The starting design is a nanobody set against a largely helical face of its target, a winged helix-turn-helix transcriptional regulator from Actinomycetota.

Target sequence: MTDDALERVGTALADPTRRRILLVLLDRGAYPAELADALGAGRTNISNHLACLRGCGLVRATREGRQVRYELSSPRLAHALADLIDLELEVEQHHNDLDGRG

Starting nanobody: QVQLVESGGGSVQAGGSLRLSCAASGSYIAIYYMAWFRQAPGKGREGVAVIRRKPRYADAVKGRFTISQDNAKNTLYLQMNSLKPEDTAMYYCAAVNIVFASEPNLNEGDYSYWGQGTQVTVSS

Here is the predicted structure of the unmutated complex.
Amino acid sequence: MTDDALERVGTALADPTRRRILLVLLDRGAYPAELADALGAGRTNISNHLACLRGCGLVRATREGRQVRYELSSPRLAHALADLIDLELEVEQHHNDLDGRG
Amino acid sequence: QVQLVESGGGSVQAGGSLRLSCAASGSYIAIYYMAWFRQAPGKGREGVAVIRRKPRYADAVKGRFTISQDNAKNTLYLQMNSLKPEDTAMYYCAAVNIVFASEPNLNEGDYSYWGQGTQVTVSS
């Protein structure tokens, strides 16, 4: 239970399409059709990923007439995602470290 | 959506220095590629500098201008040294979400969001 939020965020971030959706939503709220157009992805694919993100608690849906507008579920999440994007990880170069290793 | 507001423009004599700032609000600059453009009277808008993994500069400003950003302050900067009369222009901050670009260049069409500009005037 103590790592439940980490598991949900980790699951969401594992998929490249969900990462791209989150990057758009960091910019602004969006409708599924807009996300599909902007990302060059199928509407069913976008809808499935939005369902996953909503089920994980990362996005919320607001009904606006005949459309549903999606946005990040909280400003705290937005801040956390922006900080993750800003990270400068120093990745070890295993194959470059080794003089005789393959 | 991100809103961009430039400041720090003004009048200086040739050889002088100015530091431009571009304050962002409504979003985080960490999710954008950020750039400076300029437009002299009667001319098109031209790229000055873009910050990516490495900064890239227009040839006319290399060695004199430095682009930088402070993500904690949500602000982009342009340090302008050794200013020349040909640097006289309206200077604009520009941004494009990293999801829509891969290593954008100094082309106006690469960017989606723009500030209103700040005037820089360099007298002889």
């Amino acid at each position: 239970m103590t790592d439940d939020a980490l598991e949900r965020v980790g699951t969401a971030l594992a998929d490249p399409t969900r990462r791209r959706i989150l990057l758009v939503l960091l910019d602004r709220g969006a409708y599924p059709a807009e996300l599909a157009d902007a990302l060059g992805a199928g509407r069913t694919n976008i809808s499935n990923h939005l369902a996953c993100l909503r089920g994980c608690g990362l996005v919320r849906a607001t009904r606006e007439g005949r459309q549903v507008r999606y946005e990040l579920s909280s400003p705290r999440l937005a801040h956390a995602l922006a900080d993750l994007i800003d990270l400068e990880l120093e990745v070890e170069q295993h194959h470059n470290d080794l003089d005789g290793r393959g | 959506q991100v809103q961009l507001v430039e400041s720090g423009g003004g009048s200086v004599q040739a050889g002088g220095s100015l530091r431009l700032s571009c304050a962002a609000s409504g979003s985080y600059i960490a999710i954008y590629y950020m750039a400076w453009f300029r437009q002299a009277p009667g001319k098109g808008r031209e790229g000055v500098a873009v910050i990516r993994r490495k900064p890239r500069y227009a040839d006319a400003v290399k060695g004199r201008f430095t682009i930088s950003q402070d993500n904690a302050k949500n602000t982009l900067y342009l340090q302008m040294n050794s200013l020349k009369p040909e640097d006289t222009a309206m200077y604009y901050c520009a941004a494009v979400n990293i999801v829509f670009a891969s290593e954008p260049n100094l082309n106006e069409g690469d960017y989606s969001y723009w500030g209103q500009g700040t005037q820089v005037t360099v007298s002889s």

All structures and binding effects described here are computed, with none measured. In the binder's CDR1, Y28 rests on target L26, A78, H79 and A82, while A30 and framework N71 meet target D86. CDR3 spreads I98, V99 and F100 over target R20, L23, V24 and A38. Binder Y32 and Y113 both hydrogen-bond to target D27. Each candidate mutates the baseline, the best binder so far.

The first candidate combines I to T at position 31, V to Y at position 99 and F to V at position 100. Predicted affinity decreases sharply. I31 had lain against target L23, L26 and D27, beside the patch covered by V99 and F100. No reliable pose emerges, so disrupted hydrophobic packing is only an inference.

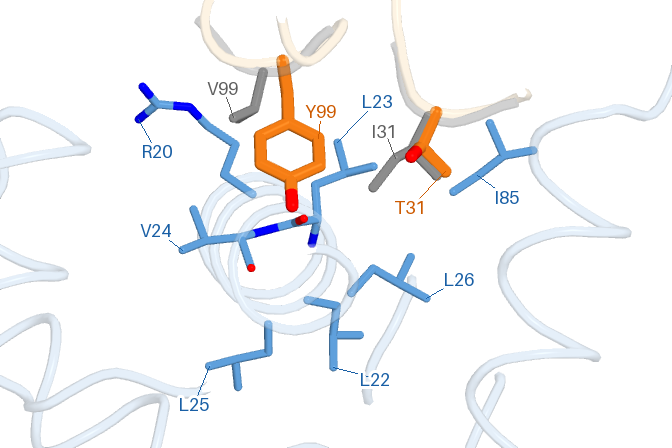
Mutations at positions 31 and 99 are overlaid on the earlier pose, old side chains gray and new ones orange, with target residues including R20, L23 and L26 in blue. The close-ups each come from a single predicted structure, whose polar contacts are dashed; some don't hold up in repeat predictions, and the text doesn't count them.

With R to H at position 52, predicted affinity increases, and this becomes the baseline. Neither side chain holds a steady contact with the target. However, neighboring R53 gains hydrogen bonds to the backbone of target I85 and L87 and a salt bridge with E88, while binder Y28 leaves target L26. The benefit seems indirect: removing an adjacent positive charge may let R53 settle.

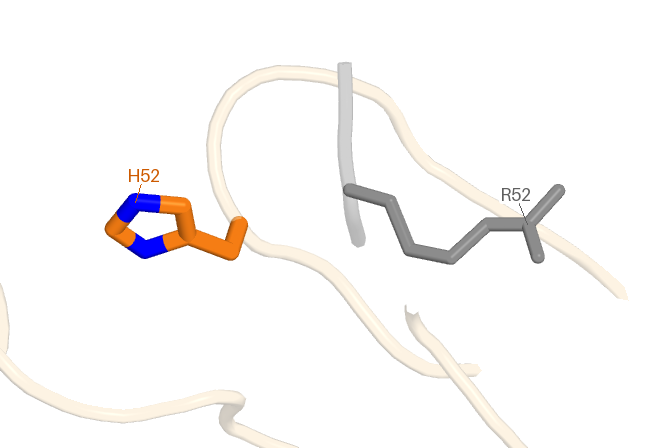
R to H at position 52 is shown, with no target residue near enough to draw.

Pairing Y to H at position 32 with V to I at position 99 is predicted to destabilize the complex severely. The binder cannot be placed with confidence. Histidine may fall short of target D27, which Y32 bonded, or isoleucine may crowd target R20 and L23.

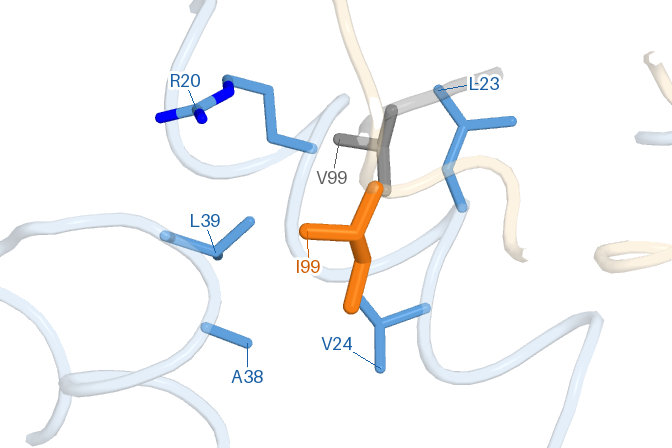
V to I at position 99 is overlaid on the earlier pose near target R20, L23 and V24.

The next candidate carries Y to M at position 28, N to S at position 97 and Y to F at position 113, and predicted affinity decreases greatly. Its pose is uncertain, but the mutations remove the ring lying on target A78, H79 and A82, the amide bonding to target L23's backbone, and the hydroxyl facing target D27. Any of these could matter.

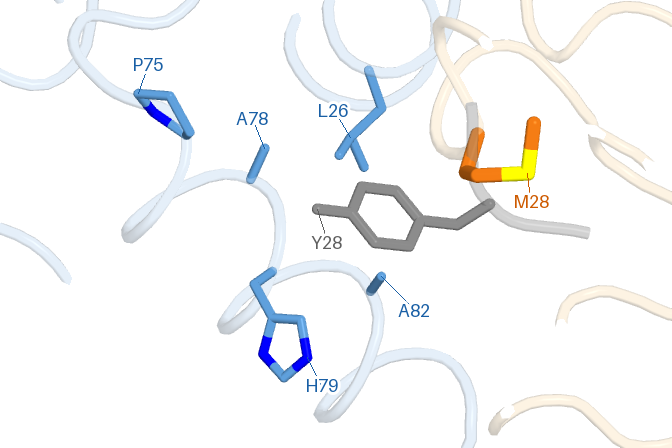
Y to M at position 28 is overlaid on the earlier pose beside target A78, H79 and A82.

Together, A to V at position 30, R to V at position 53 and N to L at position 97 are predicted to destabilize the complex. V30 adds contact with target I85, L97 leans on target D27, and Y28 regains target L26 and bonds to H79. Yet the polar links of R53 and N97 vanish, and the new contacts apparently cannot compensate.

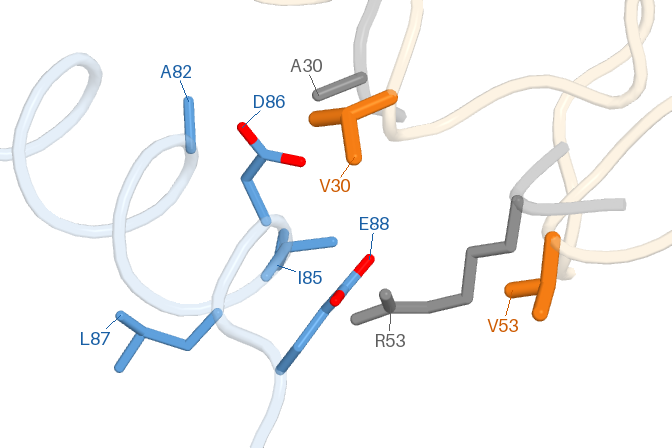
Valines introduced at positions 30 and 53 appear with target I85, D86, L87 and E88.

Y to M at position 28 with Y to N at position 32 brings a large decrease in predicted affinity. There is no dependable pose to inspect. Both tyrosines offered broad contact surfaces, and asparagine is probably too short to replace Y32 at target D27.

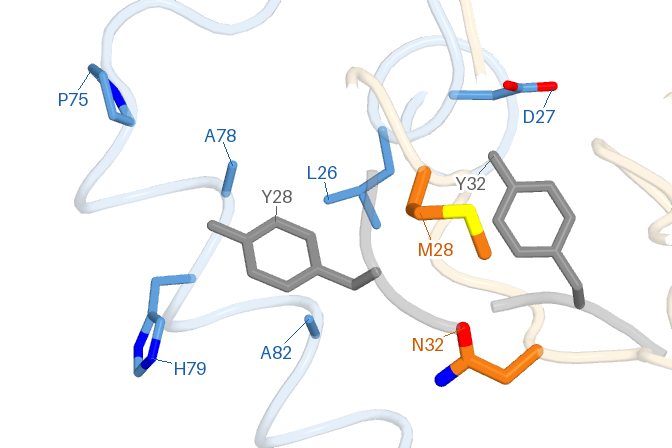
Mutations at positions 28 and 32 are overlaid on the earlier pose near target D27, H79 and A82.

F to Y at position 100 leaves predicted affinity essentially unchanged, and the baseline stands. Either ring rests on target A38, and the added hydroxyl finds no bonding partner on the target.

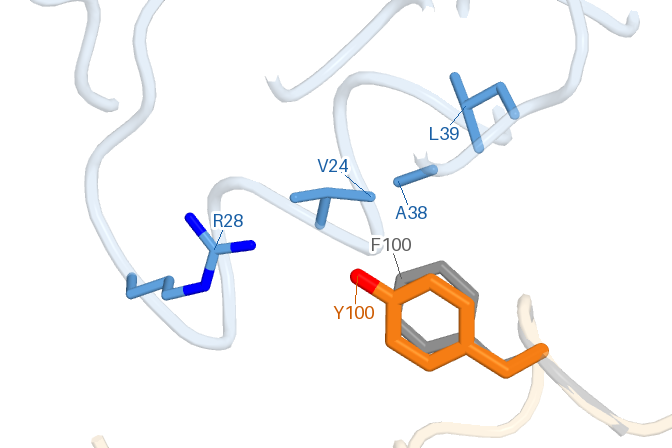
F to Y at position 100 is shown with target V24, A38 and L39.

Combining A to S at position 30 with R to K at position 53 is predicted to stabilize the complex, and both are carried forward. S30 stays against target D86 and adds a hydrogen bond to the backbone of A82. K53 keeps the backbone bonds to target I85 and L87 and touches D86 and E88, without the salt bridge. Binder I31 loses its packing against target L23, as does N71 against target D86. The new hydroxyl or a better lysine fit could explain the gain.

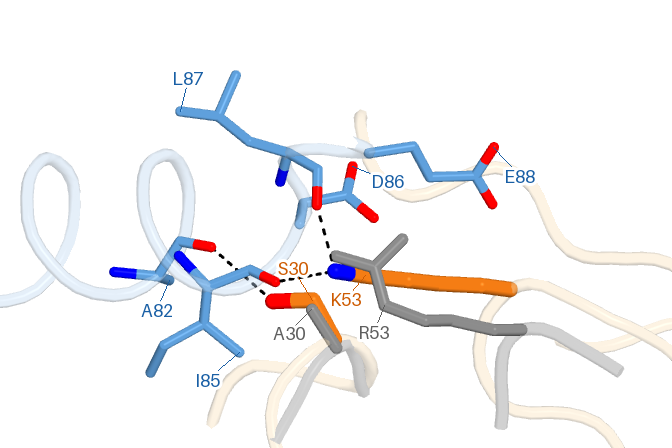
A to S at position 30 and R to K at position 53 appear with target A82 and I85 through E88.

After S to G at position 27 and Y to F at position 32, predicted affinity holds about level, and neither is kept. Hydrogen bonds to target L26 and D27 disappear, but F32 still lies against target D27. This suggests that the ring at position 32 matters more than its hydroxyl.

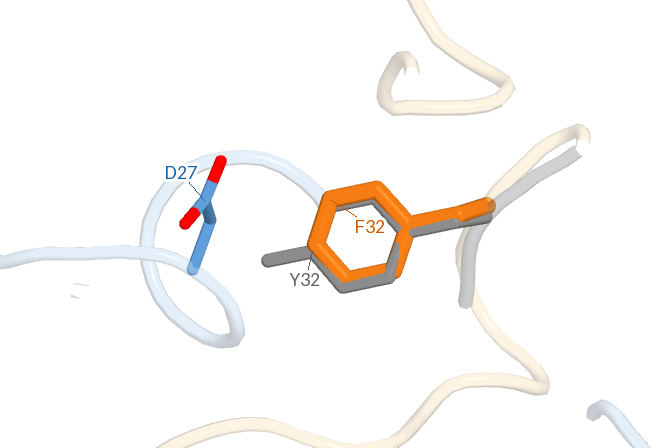
Y to F at position 32 is shown beside target D27.

N to F at position 97 plus F to W at position 100 is predicted to destabilize the complex strongly. No trustworthy pose results. Phenylalanine cannot reproduce an amide's hydrogen bond to the backbone of target L23, and tryptophan may be too bulky beside target A38.

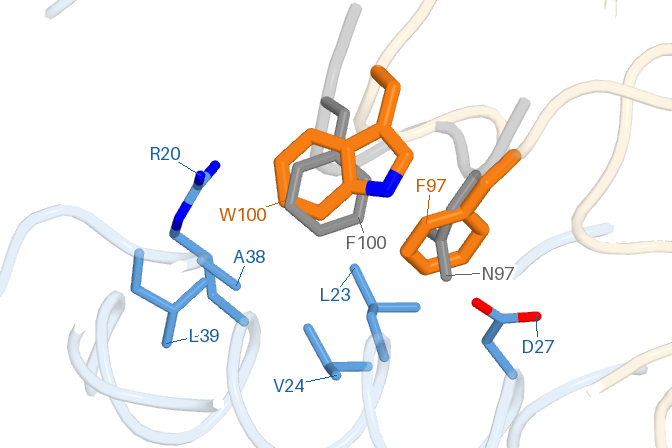
Mutations at positions 97 and 100 appear with target L23, D27 and A38.

For G to K at position 26, K to R at position 53 and N to Y at position 97, predicted affinity decreases steeply. K26 makes no lasting contact, R53 recovers its salt bridge with target E88, and Y97 still bonds to target L23. Meanwhile, binder S27 and S30 lose their bonds to the target backbone, and I31 leaves target D27. Since arginine served at position 53 in an earlier baseline, the other mutations are likelier to have disturbed CDR1.

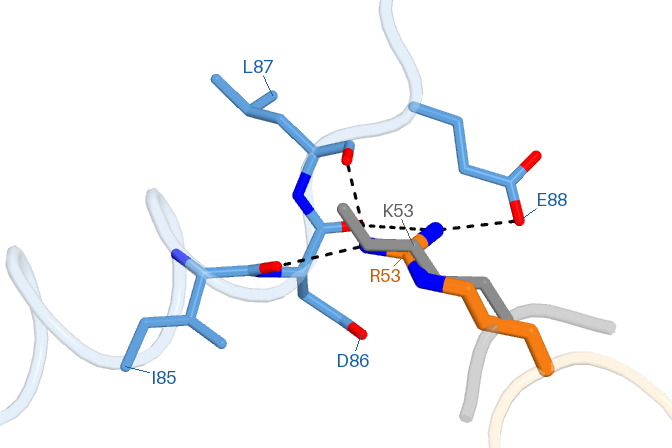
K to R at position 53 is shown with target I85, L87 and E88.

A candidate with S to R at position 27, A to L at position 101 and P to G at position 104 increases predicted affinity and becomes the baseline. R27 lies along target D27 and bonds to its backbone, whereas serine bonded to that of L26. Binder S30 shifts its hydrogen bond from target A82 to D86, and binder Q1 leaves target R28. L101 and G104 make no steady contact but could reshape CDR3, so the credit cannot be assigned.

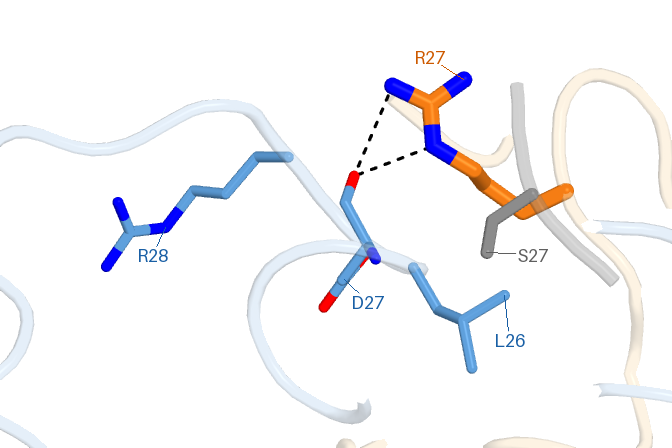
S to R at position 27 is shown with target L26, D27 and R28.

R to S at position 27 with S to V at position 30 makes little difference to predicted affinity, so the baseline stays. S27 only grazes the target, but binder Q1 re-engages target D27 and R28. V30 exchanges a hydrogen bond for packing against target A82, I85 and D86. These gains and losses may cancel.

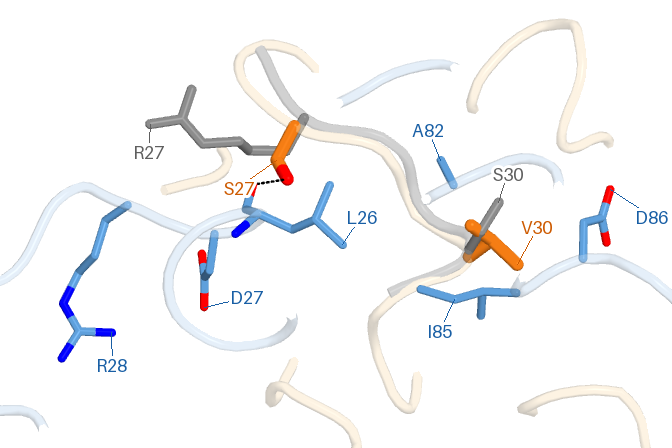
Mutations at positions 27 and 30 appear with target D27, A82, I85 and D86.

H to R at position 52, K to S at position 53 and F to Y at position 100 together decrease predicted affinity. Position 52 merely brushes target I85 either way, and tyrosine at 100 was neutral alone. S53 loses lysine's bonds to target I85 and L87, probably for lack of reach, although undoing the favorable histidine may also contribute.

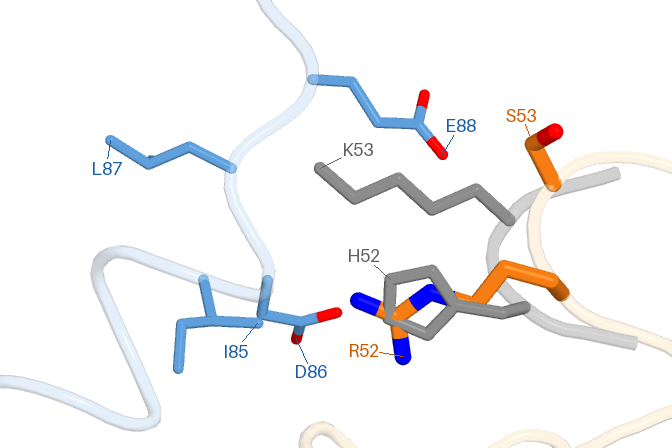
H to R at position 52 and K to S at position 53 appear with target I85 through E88.

Introducing I to Q at position 98 and Y to P at position 113 is predicted to destabilize the complex greatly. Q98 still touches target L23, though a polar amide suits leucine poorly. P113 loses tyrosine's bond and packing with target D27 and may distort the loop. Binder S30 also loses its bond to target D86.

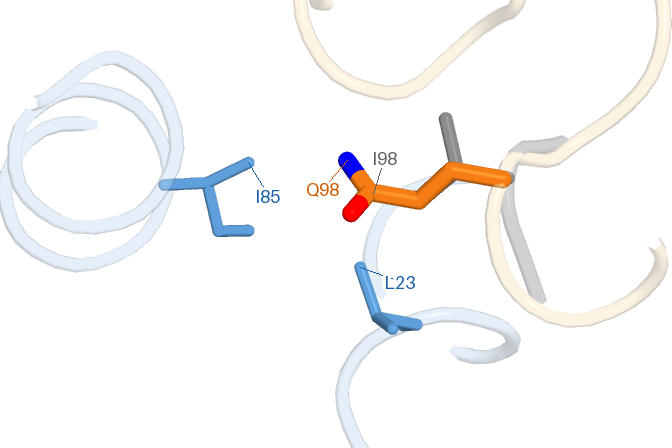
I to Q at position 98 is shown with target L23 and I85.

With Y to K at position 32 and F to V at position 100, predicted affinity decreases drastically. The pose is unresolved. Lysine might seem a natural partner for target D27, but its charge apparently cannot offset removing the rings that lay against target D27 and A38.

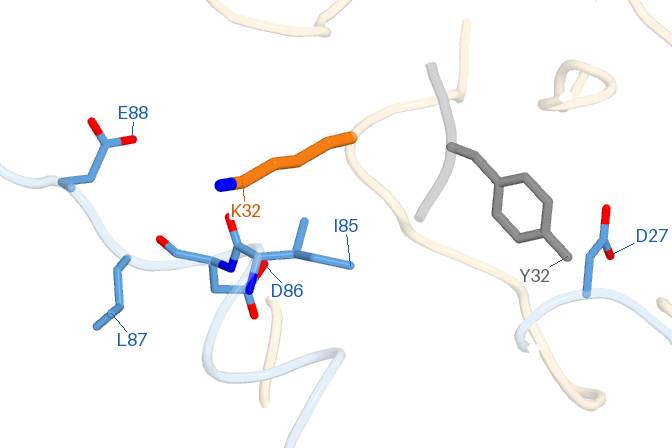
Y to K at position 32 is overlaid on the earlier pose with target D27, D86 and E88.

The best design overall carries R27, S30, H52, K53, L101 and G104, and its predicted affinity is far above that of the start, with a confidently modelled interface.

Final nanobody: QVQLVESGGGSVQAGGSLRLSCAASGRYISIYYMAWFRQAPGKGREGVAVIHKKPRYADAVKGRFTISQDNAKNTLYLQMNSLKPEDTAMYYCAAVNIVFLSEGNLNEGDYSYWGQGTQVTVSS

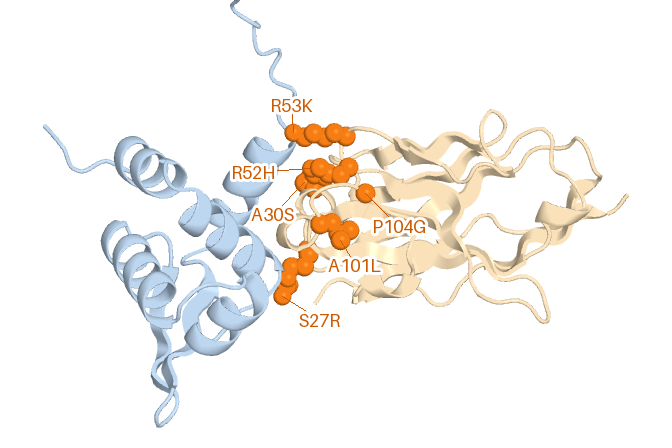
The final complex shows the target in pale blue and the binder in pale orange, with mutated side chains as orange spheres.

The predictions favor a binder that meets target D27 with aromatic rings at positions 32 and 113, the hydroxyl at 32 appearing dispensable. They favor keeping Y28 on the helix bearing target H79, hydrophobic I31, I98 and V99 around target L23 and L26, and phenylalanine or tyrosine at 100 against target A38. Exposed target backbone is best served by N97 at L23 and by a long, positive side chain at 53, next to H52, reaching target I85 and L87. Binder positions 27 and 30 tolerate more variety. Although the evidence comes mostly from combined mutations, the predictions argue against removing the aromatic rings, shortening position 53 to serine or valine, placing bulky residues at 97, or making the hydrophobic contacts polar.